Student: The target is the ribosome-associated translation inhibitor RaiA from the Microgenomates group.

Target sequence: MQVQFVSKKHAIPDAVKAFVITKLEKLQKISQSSMQRIEVIVSRAQRKKSSTSEVVVELVADVQHKRVAFKEMGQNLYQSFYRVFEKVESAVARRKKIARPRISRLKKVVEEIEE

Starting antibody Fv, numbered sequentially along each chain: VH: DVQLQESGPSLVKPSQTLSLTCSVTGDSITSRAWSWIRKFPGNRLEYMGYVFSNGSTVYNPSLKSRISITRDTSKNQYYLDLNSVTTEDTATYYCANFPGRYWGQGTLVTVSA VL: DIVLTQSPATLSVTPGNSVSLSCRASQSLDGFLHWYQQKSHESPRLLIKATTFRMSGIPSRFSGSGSGTDFTLSINSVETEDFGMYFCQQSYGSHRTFGGGTKLEIK

Co-folded model of the target and the binder:
């Protein structure tokens, strides 16, 4: 699976790229849905309206021959990616979102990126 | 448990290619990213490069013309080739998952005439 | 390359005392800084990732702090097994780099 990463005023560490590639490959395998022409765009949010969301992540791809986009923001890169992946999982795997403790979910994502 | 083990020559002559193998057990080599790191005399560590789960590679710019990292998924191994070595390439070489939770024990490679 | 400068180069401490190890970066890292321990004849061991996140199995006496260009690894009540080399490493750039290390030794 080829993924294009675009960094706009916020770095994307290679550990995050590795995690994204691995997670999307796993999701494609489980869902049996093809994801093609995948682009992940990371940028900084404008500060004038909120001090709590600083990083914007957008994932754009062809899913089942349709061009789709998932966009979220968060306090940091890890939180923003987690929120994007929840949307991708819901759309591609057609599974219900399961409520989870916010602190537990973020800690787990951080652990997974460095494994 | 993910376990990694380096293997290859302990002595390489200048101008030759240093070739090392990392054997991985406890996980599929395609399920993670994998790296090579070296430690020079004097305790300086250097990341040499990585191979992502999709097979794409990222190399240290200072090594980019000399380094190749490849995989053999049927053997669950990945490899380091470092061309045109000099005595400055004498180091202990480690394989590790990327970014570095699981490490091999390291193998000392001496470059000497 | 992003340069990481660790200080002091050597730190002598009596077991039971607390220490702080410094890592300074040549540019802001947005918190993408990690700490490794390497004891004699062992492989590096990841202690702290992303400035403050302690890895599973790492004793709570280890903690990380800092922001921007200035980062600190703190060891509260040093134990005899803590002696060895400590390295910081950045993952902000497209290429990872290590600091020169701090040797923690018994006083």
């Amino acid at each position: 699976m080829q993924v294009q990463f675009v960094s706009k005023k916020h770095a994307i560490p290679d550990a995050v790229k590795a995690f994204v590639i691995t997670k999307l490959e796993k999701l494609q395998k489980i869902s049996q849905s093809s994801m093609q022409r995948i682009e992940v765009i990371v940028s900084r949010a404008q500060r004038k309206k909120s001090s709590t969301s600083e990083v914007v992540v957008e994932l754009v791809a062809d899913v089942q021959h349709k061009r789709v986009a998932f966009k979220e923001m968060g306090q940091n890169l890890y939180q923003s990616f987690y929120r994007v992946f929840e949307k991708v999982e819901s759309a591609v795997a057609r599974r219900k979102k399961i409520a989870r403790p916010r602190i537990s979910r973020l800690k787990k994502v951080v652990e997974e990126i460095e494994e | 448990d993910v376990q990694l083990q380096e293997s290859g020559p302990s002595l390489v002559k200048p101008s030759q290619t240093l070739s090392l193998t990392c054997s991985v057990t406890g996980d599929s080599i395609t399920s993670r990213a994998w790296s090579w790191i070296r430690k020079f005399p004097g305790n300086r560590l250097e990341y040499m490069g990585y191979v992502f789960s999709n097979g794409s590679t990222v190399y240290n710019p200072s090594l980019k013309s000399r380094i190749s990292i490849t995989r053999d998924t049927s053997k669950n191994q990945y490899y380091l080739d470092l061309n045109s070595v000099t005595t400055e390439d004498t180091a202990t070489y480690y394989c590790a998952n990327f970014p570095g939770r699981y490490w091999g024990q390291g193998t000392l490679v001496t470059v000497s005439a | 390359d992003i340069v990481l400068t660790q200080s002091p180069a050597t730190l002598s401490v009596t077991p039971g005392n607390s220490v702080s190890l410094s890592c300074r970066a040549s540019q802001s890292l947005d918190g993408f800084l990690h700490w490794y321990q390497q004891k004699s004849h062992e492989s590096p061991r990841l202690l702290i990732k992303a400035t403050t996140f302690r890895m599973s199995g790492i004793p709570s006496r280890f903690s990380g702090s800092g922001s921007g260009t200035d980062f600190t690894l703190s060891i509260n009540s040093v134990e005899t097994e803590d002696f060895g080399m400590y390295f910081c490493q950045q993952s902000y750039g497209s290429h990872r780099t290590f600091g020169g290390g701090t040797k923690l030794e018994i006083k």

Tutor: All structures and outcomes here are predicted rather than measured, so real binding may differ.

Student: The first step is light Y92F, in CDR-L3, where the tyrosine rests against target Ala11. What happens?

Tutor: Predicted binding is essentially unchanged, so the starting design remains the current lead. The phenylalanine makes no lasting contact, suggesting that this position contributes little in this pose.

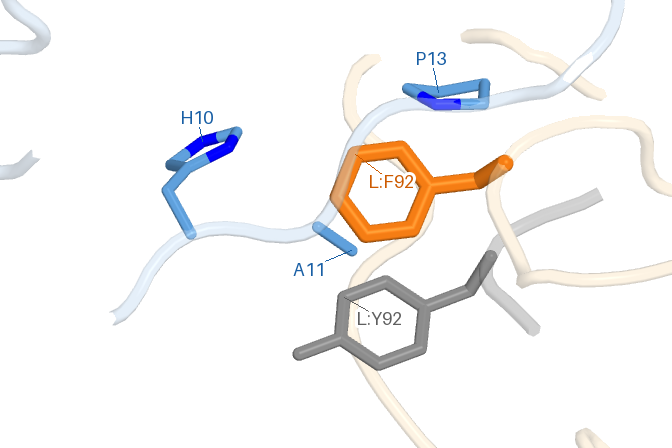
Light Y92F near target His10, Ala11 and Pro13, with the old side chain gray, the new one orange and target residues blue. The close-ups each come from a single predicted structure, whose polar contacts are dashed; only those that persist from model to model count as bonds in the text.

Student: Heavy Asn54, in CDR-H2, hydrogen-bonds to the target's Met1 backbone and touches Ile21. What about N54I?

Tutor: Computed binding stays about level, and the mutation is dropped. Isoleucine keeps the target Ile21 contact but cannot form the hydrogen bond. Gains elsewhere, including a salt bridge from light Lys49 to target Glu114, may offset the losses.

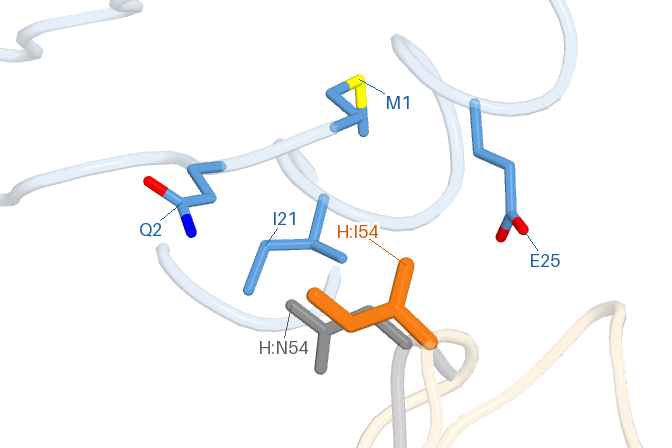
Heavy N54I with target Met1, Gln2, Ile21 and Glu25.

Student: And heavy F52K? That CDR-H2 ring lies against target Asp14, Ala18 and Ile21.

Tutor: It is strongly disfavored by the calculation. The antibody can no longer be placed reliably. A flexible, charged lysine is probably a poor substitute on this partly nonpolar surface.

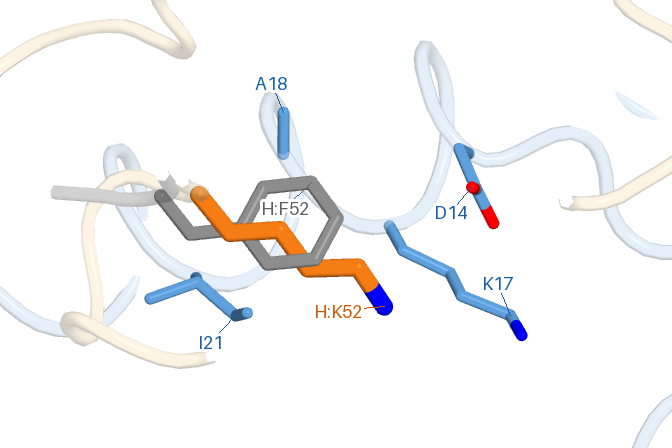
Heavy F52K laid onto the earlier pose, with target Asp14, Lys17, Ala18 and Ile21.

Student: In CDR-H3, heavy Phe98 contacts target Asp14, Ala15 and Ala18. How does F98R fare?

Tutor: Computed binding goes up, and this becomes the current lead. The pose shifts, with arginine hydrogen-bonding to the backbone of target Ile113 and Glu115. Its positive charge and hydrogen-bond donors likely suit this acidic C-terminal end. Heavy Phe52 and Ser53 lose contacts, while light Asp30 reaches target Asn76 and Leu77, and light Phe32 reaches target Val16.

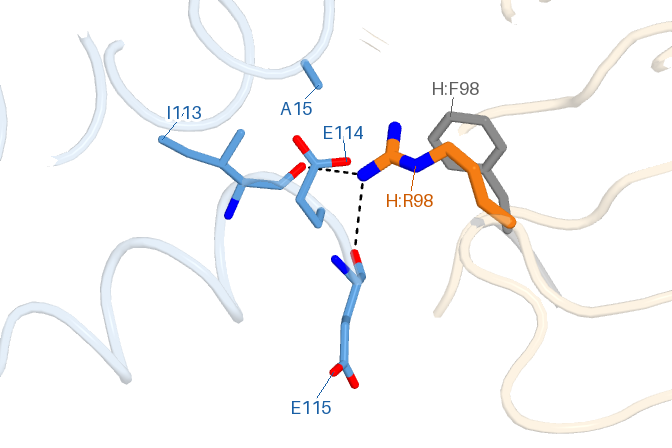
Heavy F98R, with the old binder laid onto the new pose, beside target Ala15, Ile113, Glu114 and Glu115.

Student: Light Phe32, in CDR-L1, now sits among target Pro13, Val16, Leu77 and Tyr78. What does F32I do?

Tutor: Predicted binding is sharply reduced, so phenylalanine stays. No dependable pose emerges. Hydrophobicity alone seems insufficient here, since a shorter, branched side chain probably cannot span the patch as the flat ring does.

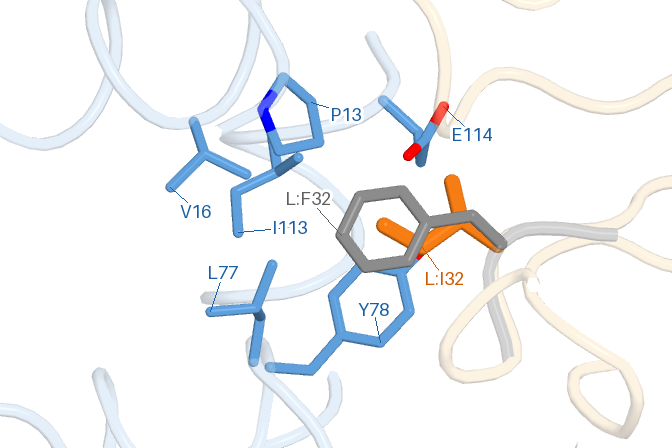
Light F32I laid onto the earlier pose, with target Pro13, Val16, Leu77 and Tyr78.

Student: Next comes light Y92F on the current lead, where the tyrosine touches target His10 and Pro13 and hydrogen-bonds to Arg44. What is the result?

Tutor: It is strongly favored by the calculation and carried forward. Phenylalanine covers target His10, Ala11 and Pro13, while light Asp30 trades its salt bridge with target Arg44 for a hydrogen bond to His10. Losing the hydroxyl may let the ring settle against this loop. The same mutation makes no difference in the starting design, so its value apparently depends on the pose.

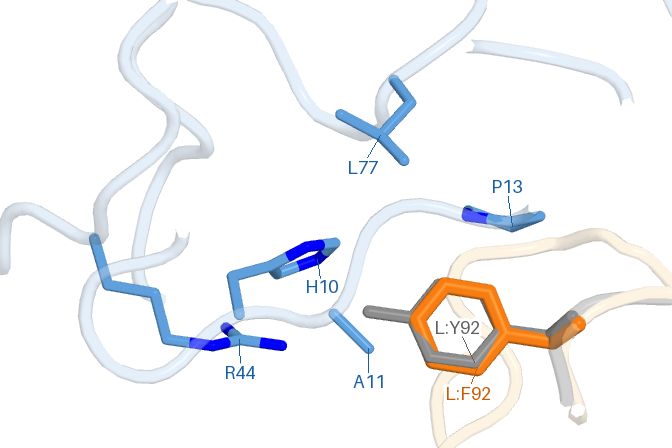
Light Y92F with target His10, Ala11, Pro13, Arg44 and Leu77.

Student: This step pairs heavy S53R with heavy P99G. The CDR-H2 serine has no stable contact, and the CDR-H3 proline leans on target Glu114 and Glu115.

Tutor: Predicted binding is improved, and both join the current lead. The arginine only grazes target Glu115, and the glycine just brushes Glu114 and Glu115. Target Glu115 gains a hydrogen bond from heavy Asn97 but loses its salt bridge with heavy Arg101. Glycine may let the loop adjust, and arginine may add electrostatic attraction, but neither can be credited alone.

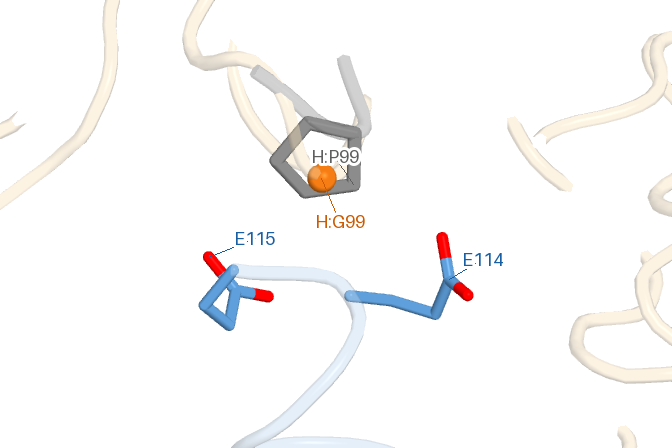
Heavy P99G with target Glu114 and Glu115.

Student: What about light D30V? This CDR-L1 aspartate touches target His10 and Asn76, and hydrogen-bonds to His10 and the Leu77 backbone.

Tutor: Computed binding goes down steeply, so aspartate is retained. Valine lies against target Val55 and Leu77, with a hydrogen bond between its backbone and Leu77's. Meanwhile, light Phe32 loses target Pro13 and light Phe92 loses target Ala11. The aspartate's polar contacts may help hold both rings in place.

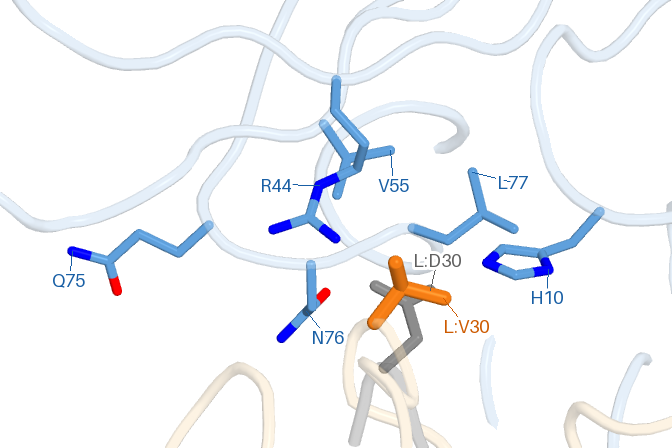
Light D30V with target His10, Arg44, Val55, Gln75, Asn76 and Leu77.

Student: Heavy Arg98 now hydrogen-bonds to the backbone of target Ile113, Glu114 and Glu115. What if R98F restores the ring?

Tutor: That is computed to be unfavorable, and arginine stays. Phenylalanine contacts target Ala15, Glu114 and Glu115, but its ring cannot donate those hydrogen bonds. Heavy Asn97 also loses its bond to target Glu115. This end of the target seems to prefer a polar partner.

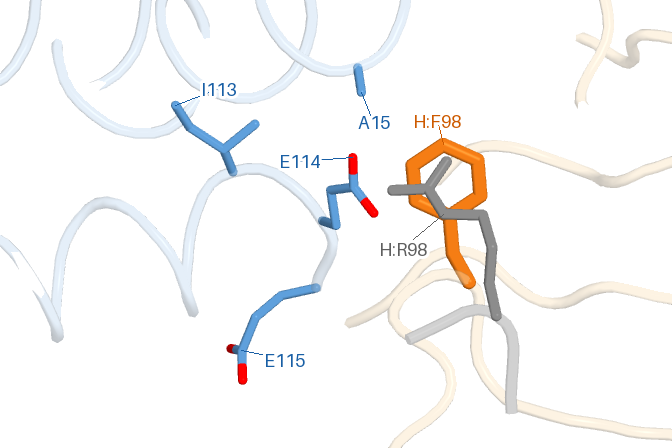
Heavy R98F with target Ala15, Ile113, Glu114 and Glu115.

Student: Light Arg54, in CDR-L2, has only a glancing contact with target Lys107. How does R54Y compare?

Tutor: The calculation is about neutral, leaving the current lead in place. Tyrosine is just as peripheral, probably too far out for the loss of a positive charge near that lysine to matter.

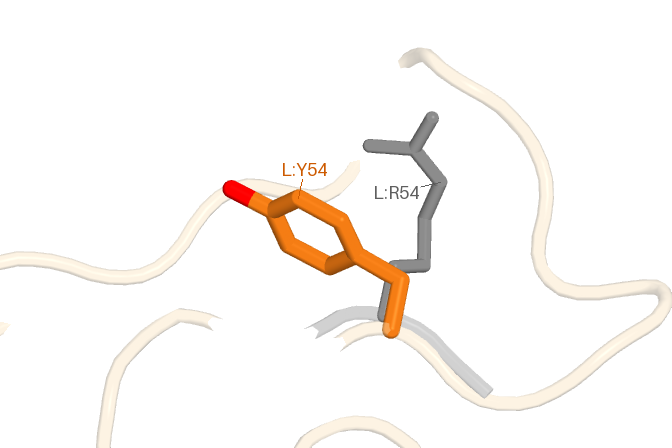
Light R54Y, with no target residue close enough to draw.

Student: Then comes heavy R53L with light F32G. The arginine skims target Glu115, and the phenylalanine contacts target Pro13, Val16, Leu77 and Tyr78.

Tutor: Predicted binding is greatly reduced, and neither is kept. Leucine still skims target Glu115, while glycine retains only a faint contact with target Tyr78. Heavy Arg98 loses some backbone bonds too. Removing the ring is a plausible cause, given light F32I, although this step does not separate the mutations.

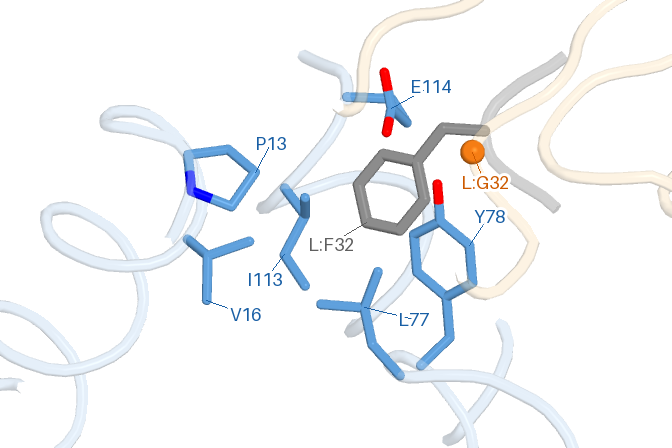
Light F32G with target Pro13, Val16, Leu77 and Tyr78.

Student: Light Phe92 lies along target His10, Ala11 and Pro13. What does F92H give?

Tutor: The calculation disfavors it heavily. Histidine keeps only target Pro13, and light Asp30 leaves target His10 for Arg44 and Val55. A smaller, more polar ring probably covers this loop less well.

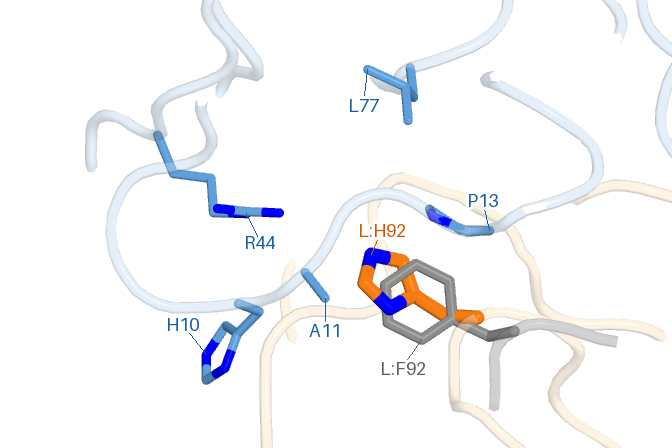
Light F92H with target His10, Ala11, Pro13, Arg44 and Leu77.

Student: In CDR-L3, light Ser91 hydrogen-bonds to target Glu114, and light Arg96 forms a salt bridge with it. What about S91Y with R96N?

Tutor: The pair is computed to be very unfavorable and is discarded. There is no trustworthy pose to inspect. Tyrosine may crowd the glutamate, and asparagine lacks the charge to balance it, but their separate effects are unknown.

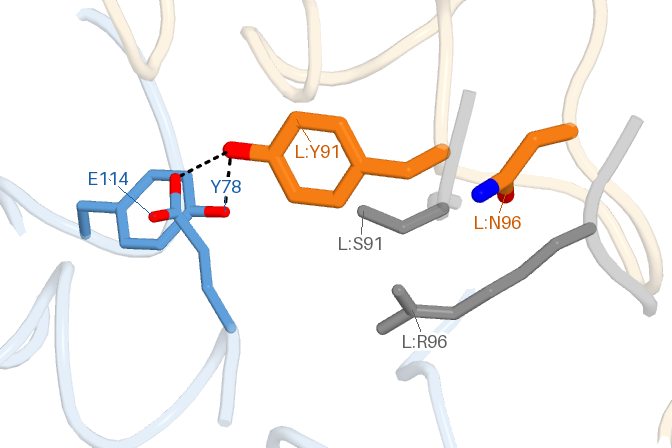
Light S91Y and R96N with target Tyr78 and Glu114.

Student: And heavy S56N, at a CDR-H2 serine without any persistent target contact?

Tutor: Predicted binding is about unchanged, so serine remains. Asparagine finds no steady partner either, as expected for a position outside the interface.

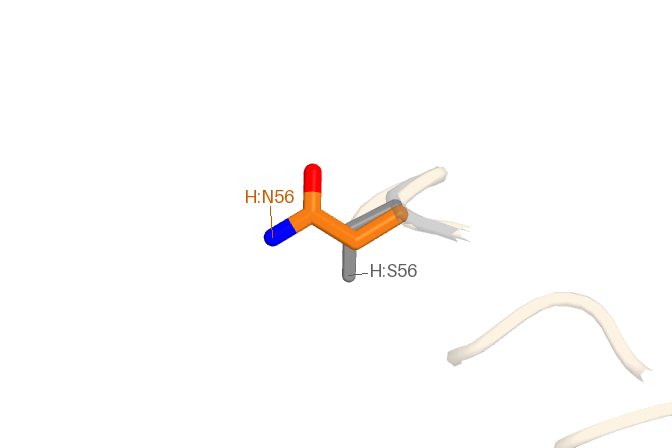
Heavy S56N, with no target residue close enough to draw.

Student: How about light F92Q, replacing the ring beside target His10, Ala11 and Pro13?

Tutor: Computed binding goes far down, and the current lead stands. Glutamine hydrogen-bonds to the target's Ala11 backbone, but the ring's packing is gone, and heavy Arg98 loses its bonds to target Ile113 and Glu114. The new polar contact apparently cannot replace a broad nonpolar surface.

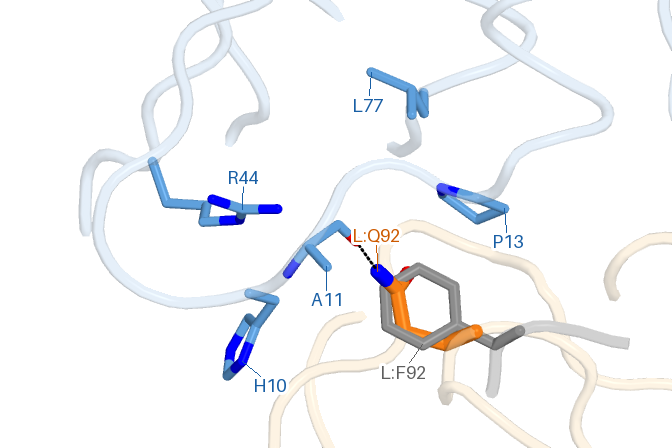
Light F92Q with target His10, Ala11, Pro13, Arg44 and Leu77.

Student: Which design is best overall?

Tutor: The one carrying heavy S53R, F98R and P99G with light Y92F. Its predicted binding is greatly improved over the start, and its interface is modelled with confidence.

Final sequence: VH: DVQLQESGPSLVKPSQTLSLTCSVTGDSITSRAWSWIRKFPGNRLEYMGYVFRNGSTVYNPSLKSRISITRDTSKNQYYLDLNSVTTEDTATYYCANRGGRYWGQGTLVTVSA VL: DIVLTQSPATLSVTPGNSVSLSCRASQSLDGFLHWYQQKSHESPRLLIKATTFRMSGIPSRFSGSGSGTDFTLSINSVETEDFGMYFCQQSFGSHRTFGGGTKLEIK

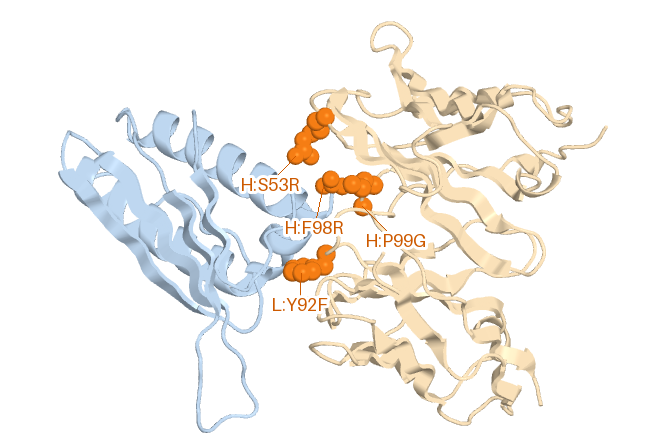
The final complex, with the target pale blue, the binder pale orange and side chains that differ from the start as orange spheres.

Student: So what does this target want from a binder?

Tutor: The predictions favor nonpolar aromatic rings in the light chain: Phe32 against target Pro13, Val16, Leu77 and Tyr78, and Phe92 against target His10, Ala11 and Pro13. Beside them, they prefer light Asp30, which hydrogen-bonds to target His10 and the Leu77 backbone.

Around the target's acidic end, they favor positive charges and hydrogen-bond donors. Heavy Arg98 holds the backbone, light His34, Ser91 and Arg96 meet target Glu114, and heavy Arg32, heavy Asn97 and light Lys49 meet target Glu115. Light Ala50 and Phe53 add packing around target Val110, though no step tests them. Heavy Arg53 and Gly99 are supported only as a pair.

The predictions argue against shrinking light Phe32, putting polar side chains at light 92, making light 30 or heavy 98 hydrophobic, or replacing light Ser91 and Arg96 together. Lysine at heavy 52 is also disfavored in the starting design. The peripheral mutations at light 54 and heavy 56 offer little, but a neutral mutation can deserve another look once the pose shifts.